The target is guanine nucleotide-binding protein G(I)/G(S)/G(T) subunit beta-2.

Target sequence: MSELEQLRQEAEQLRNQIRDARKACGDSTLTQITAGLDPVGRIQMRTRRTLRGHLAKIYAMHWGTDSRLLVSASQDGKLIIWDSYTTNKVHAIPLRSSWVMTCAYAPSGNFVACGGLDNICSIYSLKTREGNVRVSRELPGHTGYLSCCRFLDDNQIITSSGDTTCALWDIETGQQTVGFAGHSGDVMSLSLAPDGRTFVSGACDASIKLWDVRDSMCRQTFIGHESDINAVAFFPNGYAFTTGSDDATCRLFDLRADQELLMYSHDNIICGITSVAFSRSGRLLLAGYDDFNCNIWDAMKGDRAGVLAGHDNRVSCLGVTDDGMAVATGSWDSFLKIWN

Starting binder sequence: MSKEKLEKMQKEVIKGISELIEALKKSDLSEKVREDAIRIFEKYKKQGEENPEVVRTVRNLVKRFIEMMDLDDEEIEELLKRLEIISEKIDESL

The two are predicted to dock like this:
């Protein structure tokens, strides 16, 4: 074995050790609350910050990968990028259309995207020579509203639409490169697998479909929900995902077993779910509800472990930071709240 | 669904959208909100006139619009509800 091969092996071993140590320290708040996975007591998370500045319903938010900046989209016709540590607005971007339903932060931090009832995914560059925000590209082509979007990288974005399709776009050319047709109802949500090779889509046909990003073929279809699916999110390991539906349930599906593993429900919960996210470790599932609350579920046991109460209207969106240290919730009450 | 049934439903949806646009024009909405709403419904009207299949997407558009609009305008609310009912029949035909 050459010295170069020995150094490469040692570097890989060190990388794995760092990754494992980071996992052990990640989600420290959730680990403190859920240690041992057996009966969890009440989980109390507190609002640490309230982000004030939107003047109408918030429909979407998305964390940047730095676990500090986040973007939010509101019916006030603004896309706001917040510093969650200081509560300051980093950018306030006026939109052509007020009827926005989704937003996304690119992994690089260089771009944000939004879209809604105008059927257009709009891409904004955050880092320009002038220091201002500028429209980089508009992506027309969907014949229904834009329900969700997520960047693969600075040149590629996936969209879902009320026209029952998803699409992959080349941002530089402005052209759709792959179309994902197969749903028989409005596609409401999508989630990228951690490996960047597949994604899931949830639709008003009560089904979830797994797609390969590189081609137009549906790999798997998951059934079980009894009503519209409003939200999907991959489990951190990429072999499972969760869903939230108007049938008042969240469910966990296993890709390899091709089946539903768990259902998260309670007799007293009869309202729809708007948003779902996993804690970094995957031990907790957070779900936003039409009844103004978020429920915290033990993802492995299926028991409700806590409630985030404090919004005065529907929770429309939520997300967990990549470092696992914070949760953000967005609401039709026009506020974002940061919890831990 | 037959072409004739779809074209009949198309005409009903287009008529409903036209009535909604006229009500929006005379509403108390702020100029930006009003013009944005009119532009969106004009786009769907044109798309629906050119391709009857597009009217299949109207139900959830209207649902989203009802959720998004914070209106105290009973005429607009009634027109949106009627359009939702018409488009629900199209979805059930799928």
């Amino acid at each position: 074995m050459s010295e170069l091969e020995q150094l490469r092996q040692e570097a890989e071993q060190l990388r794995n050790q760092i990754r494992d140590a980071r996992k052990a320290c990640g989600d420290s708040t959730l680990t403190q609350i859920t240690a041992g996975l057996d009966p969890v007591g009440r989980i109390q998370m507190r609002t640490r910050r309230t982000l004030r500045g939107h003047l109408a319903k918030i429909y979407a938010m998305h964390w940047g990968t730095d676990s500090r900046l986040l973007v939010s989209a509101s019916q006030d016709g603004k896309l706001i990028i917040w510093d969650s540590y200081t509560t300051n607005k980093v950018h306030a971007i006026p939109l052509r259309s007020s009827w926005v339903m989704t937003c996304a932060y690119a992994p690089s931090g260089n771009f944000v995207a939004c879209g809604g009832l105008d059927n257009i995914c709009s891409i904004y560059s955050l880092k320009t020579r002038e220091g201002n925000v500028r429209v980089s590209r508009e992506l027309p082509g969907h014949t229904g509203y834009l329900s969700c979007c997520r960047f693969l990288d600075d040149n590629q974005i996936i969209t879902s639409s009320g026209d029952t399709t998803c699409a992959l776009w080349d941002i530089e050319t402005g052209q759709q490169t792959v179309g994902f047709a197969g749903h028989s109802g409005d596609v409401m949500s999508l989630s990228l697998a951690p490996d960047g090779r597949t994604f899931v889509s949830g639709a008003c046909d009560a089904s979830i479909k797994l797609w390969d990003v590189r081609d137009s073929m549906c790999r798997q279809t998951f059934i079980g929900h009894e009503s519209d699916i409003n939200a999907v999110a991959f489990f951190p390991n990429g072999y499972a995902f969760t869903t939230g539906s108007d049938d008042a349930t969240c469910r966990l599906f296993d890709l390899r077993a091709d089946q539903e593993l768990l259902m998260y429900s309670h007799d007293n919960i009869i309202c729809g779910i708007t948003s779902v996210a996993f804690s970094r470790s995957g031990r907790l599932l957070l779900a936003g509800y039409d009844d103004f609350n978020c429920n915290i579920w033990d993802a492995m046991k299926g028991d409700r472990a806590g409630v985030l109460a404090g919004h005065d209207n529907r929770v429309s969106c939520l997300g967990v930071t990549d470092d696992g240290m914070a949760v953000a919730t967005g609401s039709w009450d026009s506020f974002l709240k940061i919890w831990n | 669904m037959s072409k004739e049934k779809l074209e009949k439903m198309q005409k009903e949806v287009i008529k409903g959208i036209s009535e909604l646009i006229e009500a929006l024009k005379k509403s108390d909405l702020s100029e930006k909100v009003r013009e944005d709403a009119i532009r969106i419904f004009e786009k769907y009207k044109k798309q629906g006139e050119e391709n009857p299949e597009v009217v299949r997407t109207v139900r959830n558009l209207v649902k989203r619009f009802i959720e998004m609009m914070d209106l105290d305008d009973e005429e607009i609310e009634e027109l949106l509800k009627r359009l939702e009912i018409i488009s629900e029949k199209i979805d059930e035909s799928l």

All structures here are models, so every effect on binding is a prediction rather than a measurement.

## Arg39→Tyr and Ile40→Glu

In binder helix 2, Arg39 grazes target Arg96 and Ser97, while Ile40 rests against target Trp99 and Leu117. With Arg39→Tyr and Ile40→Glu on the binder, predicted binding is far down against the starting design. The mutant has no reliable placement on the target. Putting a carboxylate against a nonpolar patch is the likely problem, though the edits are not separated.

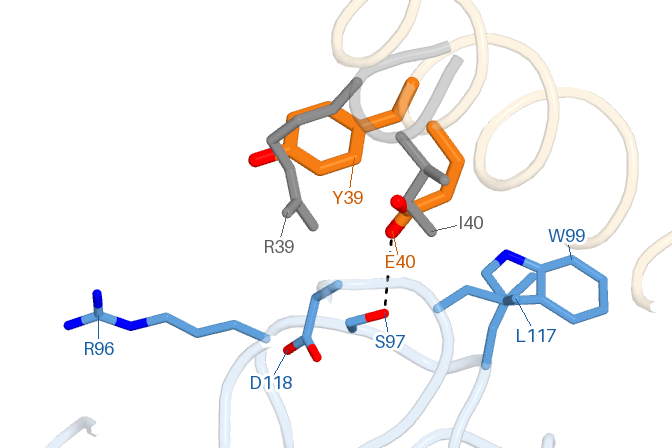
Ile40→Glu and Arg39→Tyr, with old side chains gray, new ones orange and target residues, including Arg96, Trp99 and Leu117, blue. Throughout, dashed lines are the polar contacts of just the one model drawn; the text follows the consensus of the predictions, so the two can differ.

## Tyr44→Ile, Asn60→His and Ser87→Val

Binder Tyr44 hydrogen-bonds to target Asn119, binder Asn60 does the same with target Asp186, and binder Ser87 has no stable contact. In silico, this mutant's affinity declines relative to the starting design. His60 keeps the Asp186 bond and also meets target Tyr145, but Ile44 makes no lasting contact. Losing the tyrosine's hold on Asn119 may explain the decline.

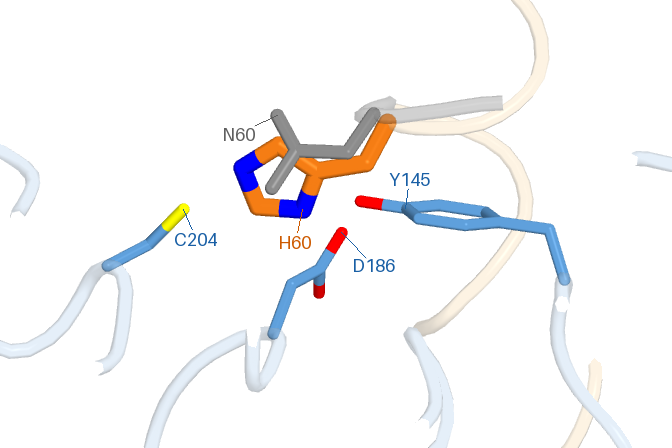
Asn60→His beside target Tyr145, Asp186 and Cys204.

## Lys43→Arg and Phe65→Asp

Binder Lys43 hydrogen-bonds to the backbone of target Asp118, and Phe65, in binder helix 3, covers target Trp99 and Leu117. If both edits are introduced, the prediction is severely impaired binding. The model finds no convincing bound arrangement. Arginine preserves the lysine's charge, so trading an aromatic ring for a small acid is the more probable cause.

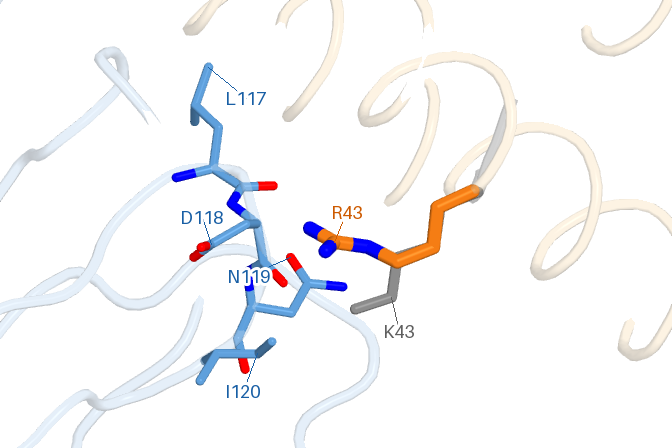
Lys43→Arg, overlaid on the earlier design's pose, near target Asp118 and Asn119.

## Asp36→Tyr

Asp36, in binder helix 2, hydrogen-bonds to the side chain and backbone of target Ser98 and touches target Trp99. Asp36→Tyr takes predicted binding down from the starting design. The tyrosine bonds to target Ser97 and Asp118 instead, while binder Lys43 and Tyr44 lose their hydrogen bonds to the target. The bulky ring seems to disrupt a polar network that suits the short aspartate.

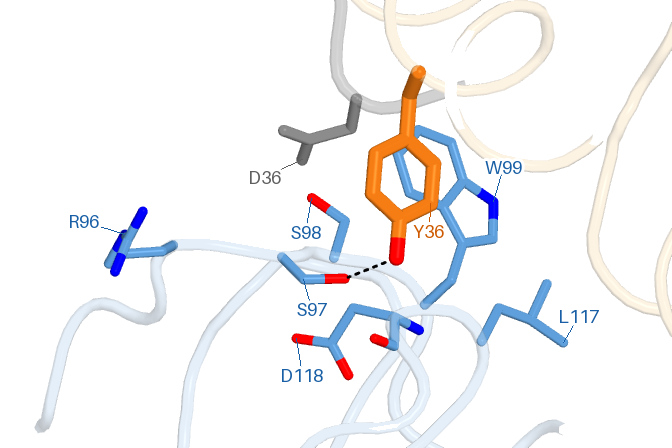
Asp36→Tyr among target Ser97, Ser98, Trp99 and Asp118.

## Leu61→Asp

Leu61, in binder helix 3, lies against target Leu117. The Leu61→Asp mutant's computed affinity falls far below that of the starting design, and its position on the target is uncertain. Aspartate is costly to strip of water, and the target leucine probably offers nothing in compensation.

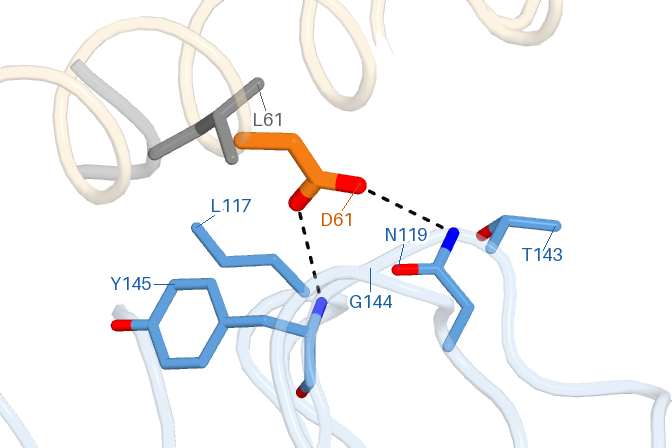
Leu61→Asp near target Leu117, Thr143 and Tyr145.

## Ile40→Lys and Lys43→Tyr

Binder Ile40 sits on target Trp99 and Leu117, and binder Lys43 bonds to the backbone of target Asp118. With these two edits, the predicted verdict is a large impairment. Lys40 hydrogen-bonds to target Asn119 and the Leu117 backbone, Tyr43 finds no partner, and binder Leu61 comes off Leu117. New polar bonds apparently cannot replace the lost nonpolar packing, although either edit may contribute.

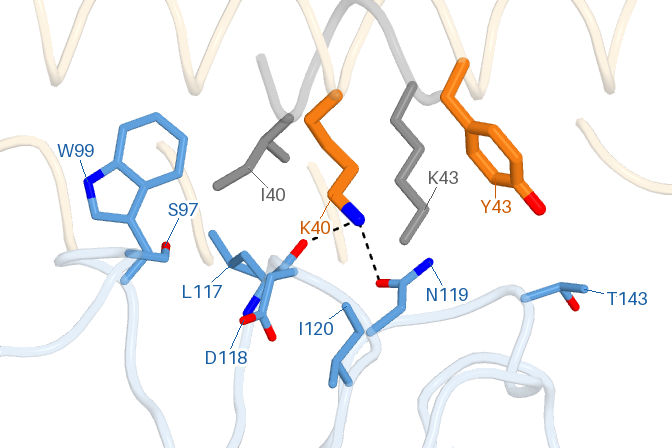
Ile40→Lys and Lys43→Tyr with target Trp99, Leu117, Asp118 and Asn119.

## Gly48→Leu

Gly48, in binder helix 2, has no lasting contact with the target. With Gly48→Leu on the binder, predicted binding is up on the starting design, and this becomes the best design so far. Leu48 also stays off the target, though contacts shift elsewhere, including a new hydrogen bond from the backbone of binder Val33 to target Trp99. Leucine favors helices more than glycine does, so it may steady helix 2.

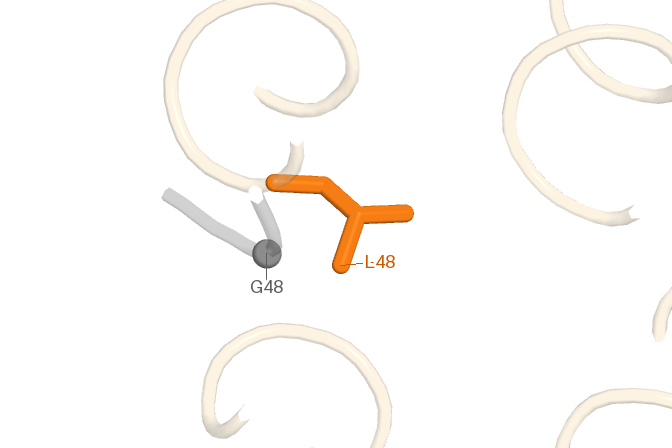
Gly48→Leu, with no target residue close enough to draw.

## Lys3→Arg

Lys3, in binder helix 1, does not engage the target. In silico, the Lys3→Arg mutant is on par with the best design so far, and the edit is not kept. Arg3 has no target partner either, as seems reasonable for a like-charged swap outside the interface.

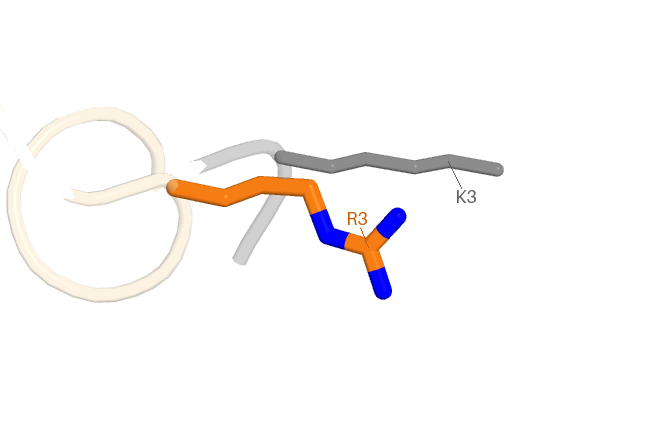
Lys3→Arg, with no target residue in range.

## Lys25→Arg and Glu67→Lys

Binder Lys25, in helix 1, has no stable contact, while Glu67, in helix 3, only brushes target Arg314 and Trp332. If both are edited, binding is predicted to improve, and both edits carry forward. Lys67 forms a salt bridge with target Asp246, and its backbone bonds to Arg314. Arg25 stays off the target, making the new charge pair the likelier, though unproven, source of the gain.

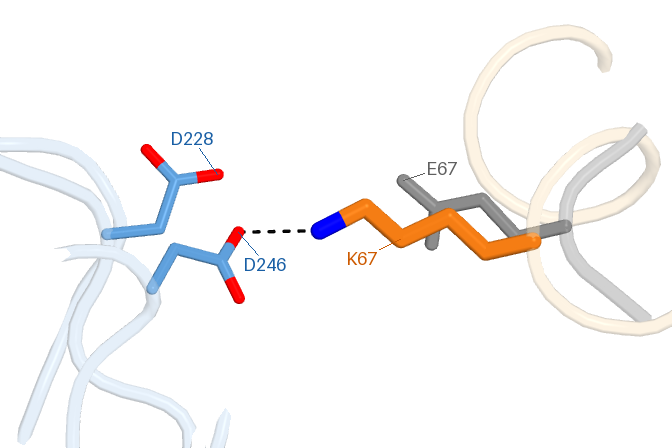
Glu67→Lys near target Asp228 and Asp246.

## Ser87→Val and Glu88→Val

Ser87 and Glu88 lie in binder helix 4, without persistent target contacts. The two edits leave predicted binding flat against the best design so far and are dropped. Neither valine engages the target. This suggests that Ser87→Val was not behind the earlier triple mutant's decline.

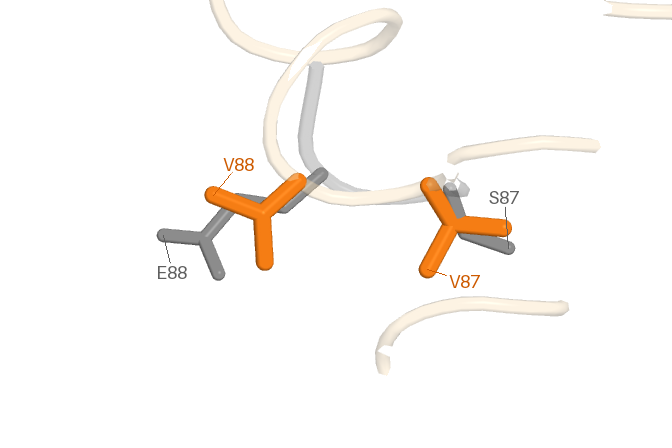
Ser87→Val and Glu88→Val, with no target residue nearby.

## Ile86→Lys and Asp91→Ala

Ile86 and Asp91, also in binder helix 4, have no target partners. This mutant's modelled affinity roughly matches the best design so far, which stays unchanged. The new residues remain off the interface. Binder Lys63 loses its salt bridge to target Asp228, so that pair may contribute little.

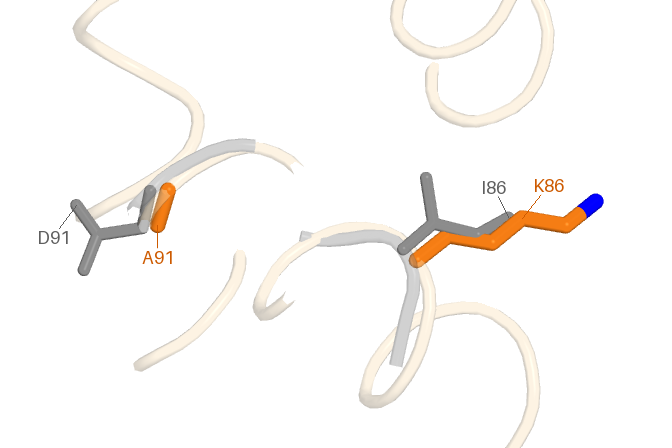
Ile86→Lys and Asp91→Ala, with no target residue near enough to show.

## Lys32→Glu and Met68→Phe

Binder Lys32 hydrogen-bonds to the target backbone at Leu95 and Arg96, and binder Met68 nestles among target Tyr59, Trp99, Met101 and Leu117. Introducing both edits is predicted to impair binding greatly. Glu32 loses contact, and Phe68 moves to target Met188 and Asn230. Glutamate cannot donate hydrogen bonds as lysine does, and a rigid ring may not fit where flexible methionine does, so either edit could be responsible.

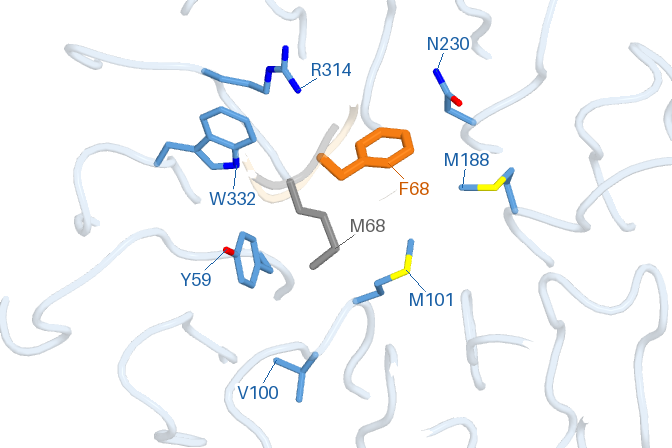
Met68→Phe with target Tyr59, Met101, Met188 and Asn230.

## Phe65→Glu and Met68→Leu

Binder Phe65 and Met68 share target Trp99 and Leu117, with Met68 also reaching target Tyr59 and Met101. With these edits, predicted binding is sharply down against the best design so far. No dependable complex emerges. As with aspartate, an acid at position 65 probably suits this nonpolar patch poorly, and the leucine's own effect is unknown.

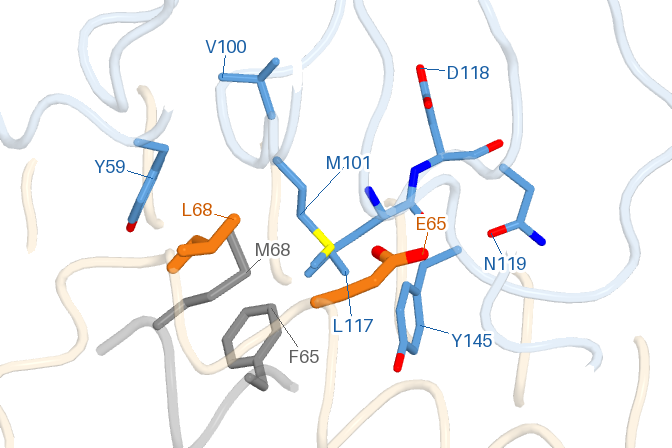
Met68→Leu and Phe65→Glu, overlaid on the earlier design's pose, near target Tyr59, Met101 and Leu117.

## Leu71→Gly and Asp73→Asn

Leu71 and Asp73 sit in the binder loop after helix 3, and neither holds on to the target. In silico, this mutant's affinity improves over the best design so far, and both edits are kept. The new residues make no stable contact, but binder Asp70 and Asp72 gain salt bridges to target Arg314 and Lys57, respectively. Binder Lys63 loses its bridge, and binder Lys67 its backbone bond. Glycine's flexibility may let the loop turn its acids toward the target, though neither edit is tested alone.

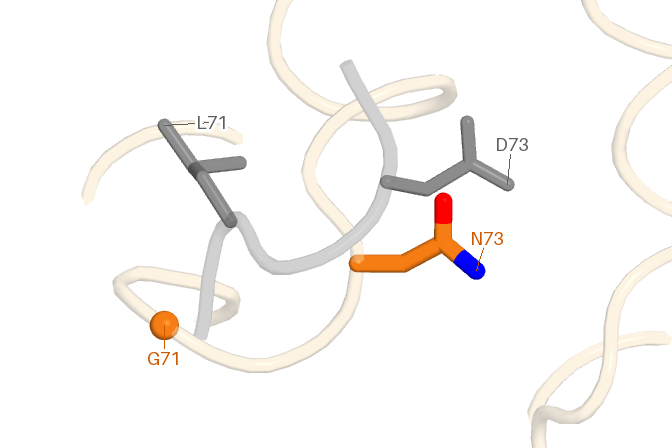
Leu71→Gly and Asp73→Asn, with no target residue in range.

## Arg64→Trp and Met68→Trp

Binder Arg64 lies across target Met101, Leu117, Tyr145 and Met188 and hydrogen-bonds to Tyr145. Binder Met68 fills the adjoining site by target Tyr59 and Trp99. If both become tryptophan, the expected result is far weaker binding. The mutant cannot be placed with confidence, perhaps because two large rings overcrowd the center of the interface.

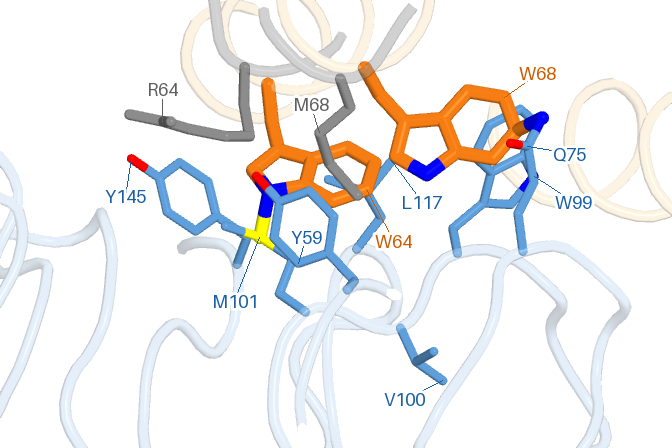
Met68→Trp and Arg64→Trp with target Tyr59, Trp99, Met101 and Tyr145.

## Val58→Leu, Lys63→Arg and Asp91→Ala

In the best design so far, binder Val58 and Lys63 in helix 3 and Asp91 in helix 4 all lack stable target contacts. With the three edits, predicted binding is up, and all are kept. Arg63 forms a salt bridge with target Asp186 and binder Thr57 gains contact with target Asp163, while binder Arg64 loses its hydrogen bond to target Tyr145. Leu58 and Ala91 stay off the target. The new bridge plausibly helps, but an indirect effect of the other edits cannot be excluded.

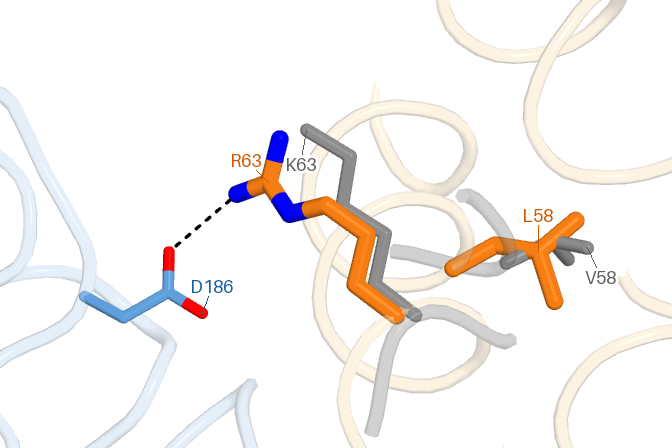
Lys63→Arg and Val58→Leu with target Asp186.

## The overall best design

This last mutant is the best overall and is predicted to bind far better than the start. It carries Lys25→Arg, Gly48→Leu, Val58→Leu, Lys63→Arg, Glu67→Lys, Leu71→Gly, Asp73→Asn and Asp91→Ala.

Final binder sequence: MSKEKLEKMQKEVIKGISELIEALRKSDLSEKVREDAIRIFEKYKKQLEENPEVVRTLRNLVRRFIKMMDGDNEEIEELLKRLEIISEKIAESL

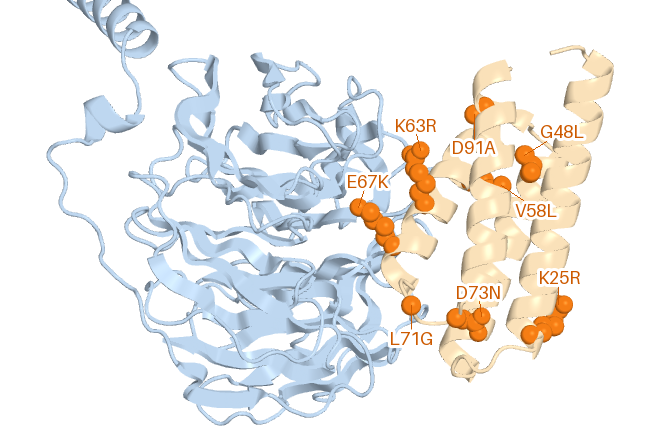
The final complex, with the target pale blue, the binder pale orange and side chains that differ from the start as orange spheres.

## What the target wants

The predictions favor a nonpolar center, with binder Ile40, Leu61, Phe65 and Met68 covering the target patch around Trp99 and Leu117, and the long side chain of binder Arg64 alongside. Around it, they favor hydrogen bonds from binder Lys32, Asp36 and Tyr44, and complementary charges: binder Arg63 and Lys67 facing target Asp186 and Asp246, and binder Asp70 and Asp72 facing target Arg314 and Lys57. Binder residues outside the interface can also help, as with Leu48 and possibly the glycine in the loop.

Above all, the predictions argue against charge at the nonpolar positions. Leu61→Asp shows this alone, and paired edits at binder positions 40 and 65 agree. Large aromatic rings are disfavored at position 36 and, on the evidence of paired edits only, at 64 and 68.